The target was FI16614p1, from the melanogaster group.

Target sequence: MSDFEYGICPYDKSHRILLFRMPKHLIKCEKNYCGPPLQTCKYNATHRVQDMEKHLKECDYYLRSIENQAVQIALRSRIPPKQEDGHDVDTPF

Starting antibody Fv, with heavy and light chains each numbered sequentially: VH: EVKLVESGGGLVKPGGSLKLSCAASGFDFRVYRMSWVRQTPEKRLEWVVSIFLDDLKSYLDSVKGRFTVSRDNARNILYLQMTSLRSEDTAMYFCARGSLGLTVRRGGMDVWGAGTSVTVSS VL: DVLMTQTPLSLPVSLGDQASISCRSSQTLRRSNGGTSLDWFLQKPGQSPKLLIYKASNRASGVPDRFSGSGSGTDFTLKISRVEAEDLGVYYCFQDRYSTSTFGGGTKLEIK

This is the structural model for those sequences.
Amino acid sequence: MSDFEYGICPYDKSHRILLFRMPKHLIKCEKNYCGPPLQTCKYNATHRVQDMEKHLKECDYYLRSIENQAVQIALRSRIPPKQEDGHDVDTPF
Amino acid sequence: EVKLVESGGGLVKPGGSLKLSCAASGFDFRVYRMSWVRQTPEKRLEWVVSIFLDDLKSYLDSVKGRFTVSRDNARNILYLQMTSLRSEDTAMYFCARGSLGLTVRRGGMDVWGAGTSVTVSS
Amino acid sequence: DVLMTQTPLSLPVSLGDQASISCRSSQTLRRSNGGTSLDWFLQKPGQSPKLLIYKASNRASGVPDRFSGSGSGTDFTLKISRVEAEDLGVYYCFQDRYSTSTFGGGTKLEIK
Repeated sequence: MSDFEYGICPYDKSHRILLFRMPKHLIKCEKNYCGPPLQTCKYNATHRVQDMEKHLKECDYYLRSIENQAVQIALRSRIPPKQEDGHDVDTPF
Repeated sequence: EVKLVESGGGLVKPGGSLKLSCAASGFDFRVYRMSWVRQTPEKRLEWVVSIFLDDLKSYLDSVKGRFTVSRDNARNILYLQMTSLRSEDTAMYFCARGSLGLTVRRGGMDVWGAGTSVTVSS
Repeated sequence: DVLMTQTPLSLPVSLGDQASISCRSSQTLRRSNGGTSLDWFLQKPGQSPKLLIYKASNRASGVPDRFSGSGSGTDFTLKISRVEAEDLGVYYCFQDRYSTSTFGGGTKLEIK
């Protein structure tokens, strides 16, 4: 069970927080933050970052969202993305 | 046939500008991440820039502010506008089709062009 | 930036030998939701790089099963079980986990 993994608080790097506690911690820690403003990632609200464009390339939630969008575009136009090796993918179906 | 063809390379003086093109065919260009990768005369490979289908762009730090990637989904063309060129930008420039990053279906840059040569010299 | 260190720089072999190439990253390449963002490319003389292995251990289409990738976290290995003449060239590892992507310095596989 990965609930015992730690993450580093984006508001204070000295704060090492159990990941499942991170949402509550961010509410409190945000109030004490004095640094440059952080933006909230719309793909995962626990992601608080200074540079959203830099973050999104690393963000697994963004990458999954963009992949899903690509599939929907291909289905609407009846031109599916090319599939060369037929391996399973991380789609729900 | 999936194909990428680069063009626009050439000889240019330091401080000059050059625009590279990559013509794509045989796949749905709109839905792929596209990248430029360069190979120096020392045979070192450097990733330069990627552009996602939603126009998110990520650049190598040393080219940020000097290079601009763009895509024309109607014509299936990827561009690299280079300005303020330096001698260290001398390389063979490859266009590559990338995956979306999270799928196990296809990894990395699975289709590459043959490259176009850029030489920056006085 | 993530540093990608390949060893050895040059790997002389006899045909039919096993070859092993190492790649180490300065940061973990494991993603939170799965796979490992480490790819291997082979560049034969006069050609563009070709994808060999993706996500640390998956062979790309058309790649013979004598190629295998392994490793996790920061340490990765590419193995060729029986080297053939067509396998000669320069092998590059590549990370795509972070906002910038980086290649290793390359390993030249060549005949003794």

All structures and outcomes here are computed predictions, untested by experiment.

## Variant 1: heavy 99 and light 32

In terms of predicted binding, S to H at heavy position 99 with S to P at light position 32 improved on the starting design. Heavy S99, in CDR-H3, had no stable contact, whereas the larger histidine packed against target P92. Proline in CDR-L1 gave up serine's hydrogen bonds to target D60. The antibody shifted, bringing heavy V31 and Y32 against the target's D90–P92 loop, which may have outweighed that loss. Both changes were carried forward.

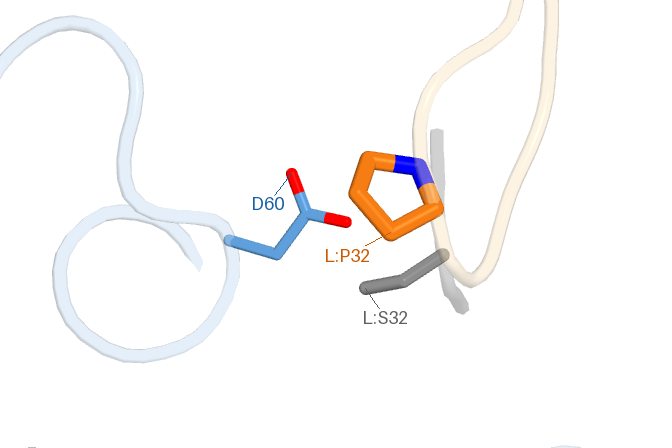
S to P at light position 32 near target D60, with the old side chain gray, the new one orange and target residues blue. Each close-up shows one of several predicted models, with close polar atoms joined by dashes; a bond that most other predictions lack is treated as absent in the text.

## Variant 2: heavy 54 and 106

With D to E at heavy position 54 and R to H at heavy position 106, modelled binding held steady. The longer glutamate lost aspartate's contacts with target Y62 and I66. Histidine still touched target F93 but lacked arginine's hydrogen bonds to the nearby backbone. Heavy F52 found new packing in a shifted pose, perhaps compensating. Neither change was kept.

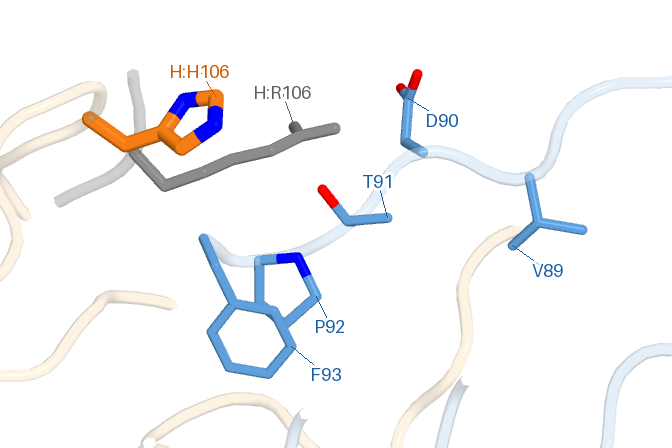
R to H at heavy position 106, with target V89 through F93.

## Variant 3: heavy 100 and light 96

Substituting L to I at heavy position 100 and D to W at light position 96 reduced predicted affinity relative to the best design so far. Isoleucine kept contact with target I66 but not E67. Neutral, bulky tryptophan could not replace light D96's salt bridge to target K57, a plausible cost. Heavy Y32 also lost hydrogen bonds as the pose moved.

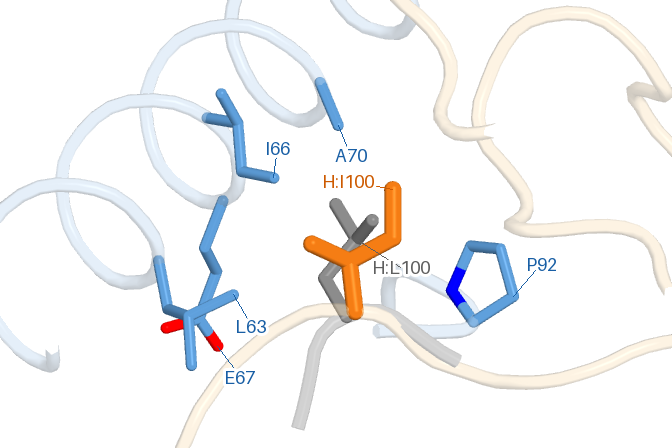
L to I at heavy position 100, with target L63, I66, E67, A70 and P92.

## Variant 4: heavy 32 and 99

For predicted binding, Y to F at heavy position 32 with H to R at heavy position 99 was a step backward. Tyrosine had hydrogen-bonded to target D90 and T91, and both original rings had packed on target P92. Neither replacement held a contact, and heavy R97 lost its salt bridge to target D90. Disturbing two neighbors of this loop together apparently loosened it.

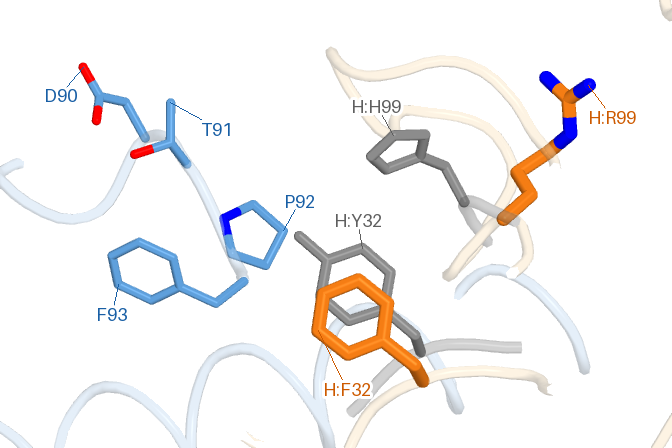
Y to F at heavy position 32 and H to R at heavy position 99, with target D90 through F93.

## Variant 5: heavy 32 and 102

The next variant tried Y to R at heavy position 32 and L to M at heavy position 102; binding dropped in the model. Arginine retained none of tyrosine's loop contacts, despite the acidic target D90 there. The more flexible methionine lost leucine's packing on target D60, L63 and R64. Heavy V31 and H99 also left target P92 as the pose shifted.

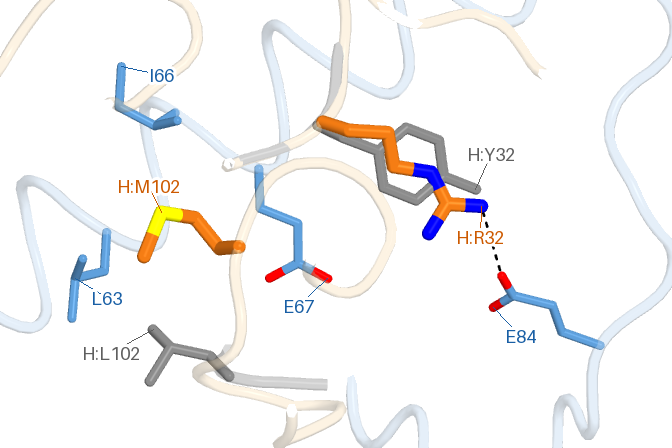
Y to R at heavy position 32 and L to M at heavy position 102, with the old binder laid onto the new pose and target L63, I66, E67 and E84 drawn.

## Variant 6: heavy 52 and 53

The substitutions F to S at heavy position 52 and L to H at heavy position 53 sharply reduced predicted affinity. In CDR-H2, phenylalanine had covered target K57, Y62 and L63, and leucine had covered target I66, Q69 and A70. With both made polar, the antibody could not be placed reliably, suggesting that this largely hydrophobic surface needed nonpolar partners.

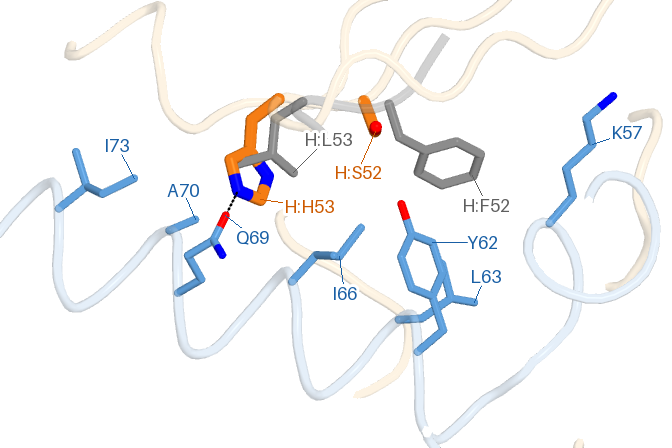
F to S at heavy position 52 and L to H at heavy position 53, with target residues including Y62, L63, I66 and A70.

## Variant 7: heavy 52 and light 31

In terms of predicted binding, F to D at heavy position 52 with R to V at light position 31 fell far behind the best design so far. Aspartate put a charge where a ring had packed. Valine could supply neither arginine's salt bridge to target D60 nor its hydrogen bond to the backbone of target E58. No dependable pose emerged, and either change could have been responsible.

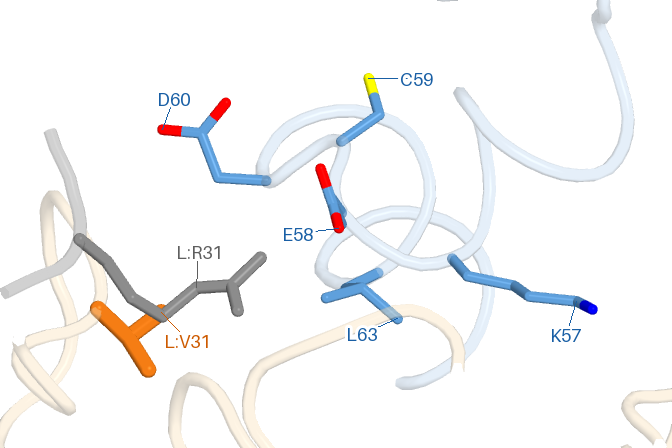
R to V at light position 31, with target K57 through D60 and L63.

## Variant 8: heavy 53 and 102

With L to F at heavy position 53 and L to D at heavy position 102, modelled binding dropped steeply. Phenylalanine traded contact with target I66 for I73. Aspartate made no lasting contact where leucine had lain against target D60, L63 and R64, and may have been repelled by that D60. The shifted pose also cost heavy Y32 its hydrogen bonds to target D90 and T91.

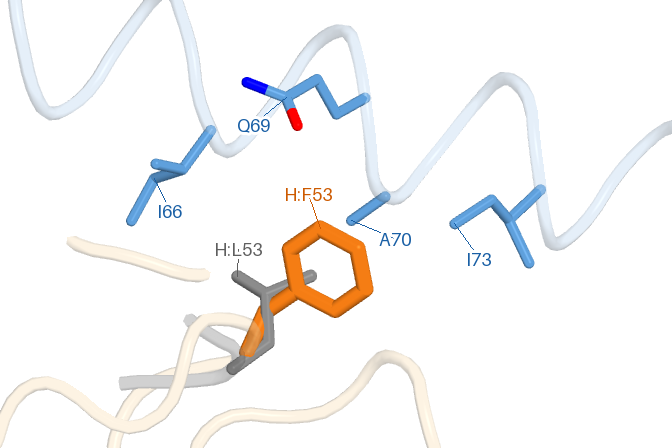
L to F at heavy position 53, with target I66, Q69, A70 and I73.

## Variant 9: heavy 31 and 56

Substituting V to I at heavy position 31 and L to F at heavy position 56 enhanced predicted affinity. Isoleucine packed on target A70, I73 and P92, as valine had. Phenylalanine kept leucine's contacts with target E53, L56 and Y62 and also reached K57. Modestly larger hydrophobic side chains probably filled these surfaces better, though their contributions were not separated. Both were carried forward in the new best design so far.

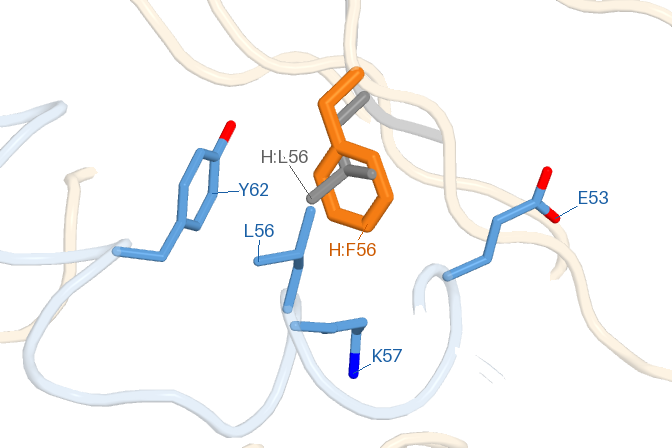
L to F at heavy position 56, with target E53, L56, K57 and Y62.

## Variant 10: light 97 and 101

For predicted binding, R to S at light position 97 with S to I at light position 101 was a step back. Light position 97 only grazed target E58 with either residue. Isoleucine replaced serine's hydrogen bond to target K57 with packing, likely a poor trade beside a charged amine. Heavy D61 also lost its salt bridge to target K54.

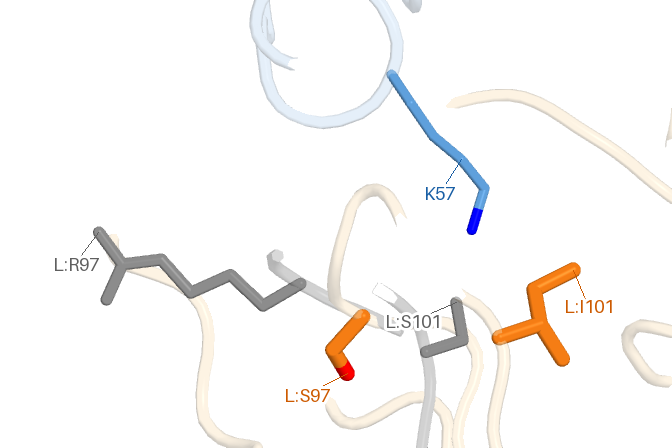
R to S at light position 97 and S to I at light position 101, with target K57.

## Variant 11: heavy 54 and 106

This variant tried D to S at heavy position 54 and R to Y at heavy position 106; modelled binding fell. Serine preserved the hydrogen bond to target Y62 but lost aspartate's packing on target Y62 and I66. Tyrosine gave up arginine's contact with target F93. Packing also thinned elsewhere, and these combined losses may explain the drop.

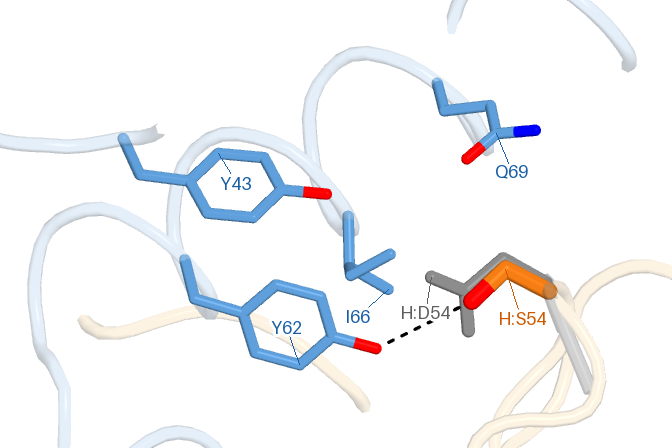
D to S at heavy position 54, with target Y43, Y62, I66 and Q69.

## Variant 12: heavy 55 and 105

The substitutions D to G at heavy position 55 and R to K at heavy position 105 were neutral for predicted affinity. Heavy D55 had no regular partner and heavy R105 merely brushed target Q83, so there was seemingly little to lose. Neither replacement engaged the target or was kept.

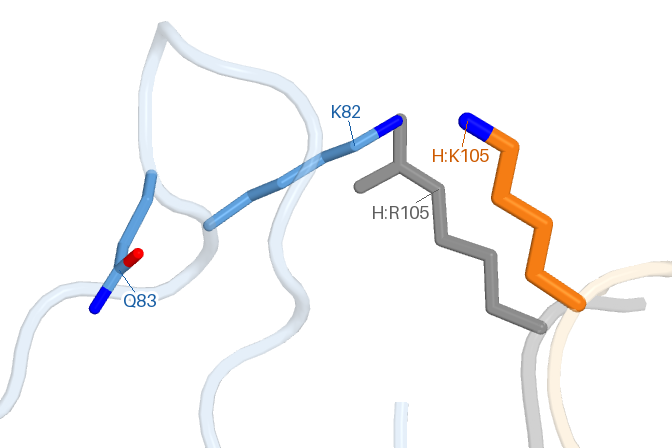
R to K at heavy position 105, with target K82 and Q83.

## Variant 13: heavy 105 and light 33

In terms of predicted binding, R to K at heavy position 105 with N to S at light position 33 was neither a gain nor a loss. Lysine again stayed clear of the target. Serine kept asparagine's packing and backbone hydrogen bond with target D60 and added another hydrogen bond. That bond brought no evident benefit, and the best design so far stood.

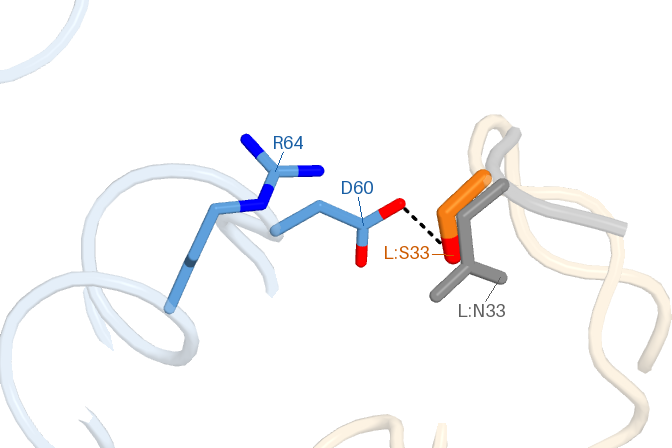
N to S at light position 33, with target D60 and R64.

## Variant 14: heavy 31 and 53

With I to Y at heavy position 31 and L to S at heavy position 53, modelled binding declined. Tyrosine still covered target A70 and I73 but lost P92. Little serine only skimmed target I66, where leucine had also covered Q69 and A70. The pose moved, and reduced hydrophobic contact was a likely cause of the decline.

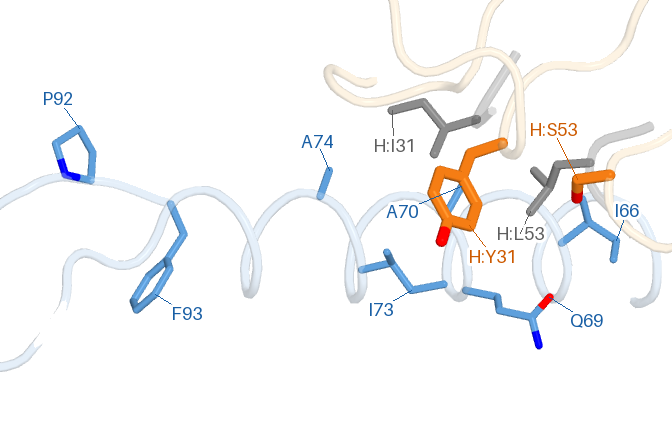
I to Y at heavy position 31 and L to S at heavy position 53, with target residues including I66, A70, I73 and P92.

## Variant 15: heavy 32 and 106

Substituting Y to F at heavy position 32 and R to K at heavy position 106 left predicted affinity about level. Phenylalanine lost tyrosine's hydrogen bonds but packed along target D90, T91 and P92. Lysine exchanged packing on target F93 for hydrogen bonds to the backbone of target V89 and T91. The loop thus stayed engaged, but neither change was adopted.

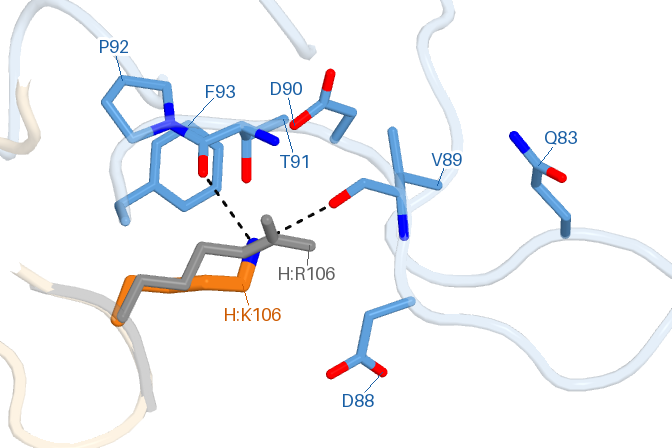
R to K at heavy position 106, with target Q83 and D88 through F93.

## Variant 16: light 33 and 98

For predicted binding, N to H at light position 33 with Y to M at light position 98 matched the best design so far without replacing it. Histidine kept the backbone hydrogen bond to target D60 and swapped packing for another hydrogen bond. Methionine kept the backbone hydrogen bond to target K57. Such bonds depend little on the side chain, which may explain the tolerance.

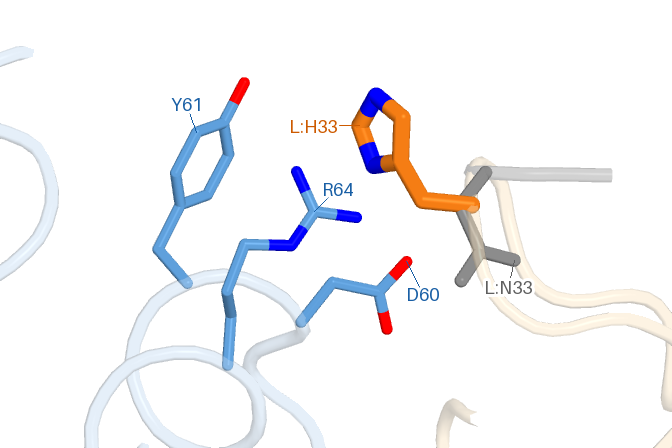
N to H at light position 33, with target D60, Y61 and R64.

## Variant 17: heavy 32 and 102

This variant tried Y to F at heavy position 32 and L to A at heavy position 102; modelled binding held steady. Phenylalanine lost tyrosine's loop contacts, and alanine lost leucine's packing on target L63 and R64. The contacts did not explain this tolerance, but it suggested that neither the hydroxyl nor the leucine was essential. Neither change was kept.

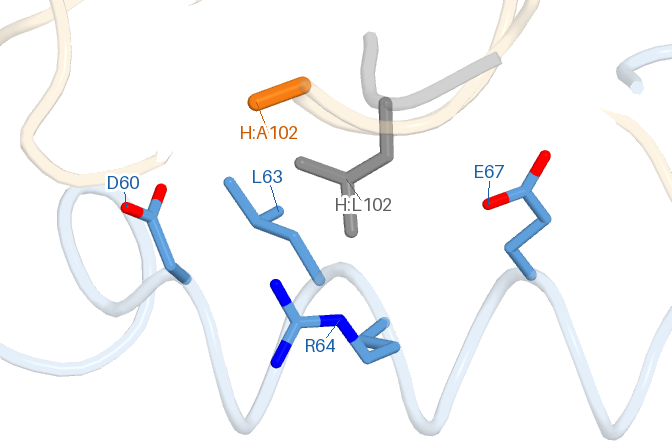
L to A at heavy position 102, with target D60, L63, R64 and E67.

## The final design

Variant 9 was the best overall, combining V to I at heavy position 31, L to F at heavy position 56, S to H at heavy position 99 and S to P at light position 32. Its predicted binding was far better than the start's, with moderate confidence in the modelled interface.

Final sequence: VH: EVKLVESGGGLVKPGGSLKLSCAASGFDFRIYRMSWVRQTPEKRLEWVVSIFLDDFKSYLDSVKGRFTVSRDNARNILYLQMTSLRSEDTAMYFCARGHLGLTVRRGGMDVWGAGTSVTVSS VL: DVLMTQTPLSLPVSLGDQASISCRSSQTLRRPNGGTSLDWFLQKPGQSPKLLIYKASNRASGVPDRFSGSGSGTDFTLKISRVEAEDLGVYYCFQDRYSTSTFGGGTKLEIK

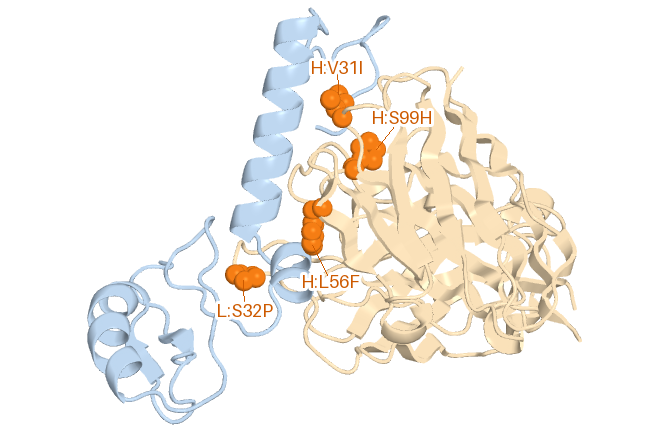
The final complex, with the target pale blue, the binder pale orange and side chains differing from the start as orange spheres.

Although changes always came in pairs, the predictions favored hydrophobic coverage of the target's helical surface from L56 to I73, supplied by heavy I31, F52, L53, F56 and L100. They also favored holding the target's D90–P92 loop with heavy H99, an aromatic residue at heavy 32 and a salt bridge from heavy R97.

Charged target residues were best met by complementary partners: light D96 and the hydroxyl of light S101 for target K57, and light R31 for target D60. Heavy 55 and 105 and light 33 and 98 tolerated the replacements tried.

The predictions argued against polar residues at heavy 52 or 53, aspartate at heavy 102, arginine at heavy 32 or 99, and replacing the light chain's polar partners for target K57 and D60 with hydrophobic ones.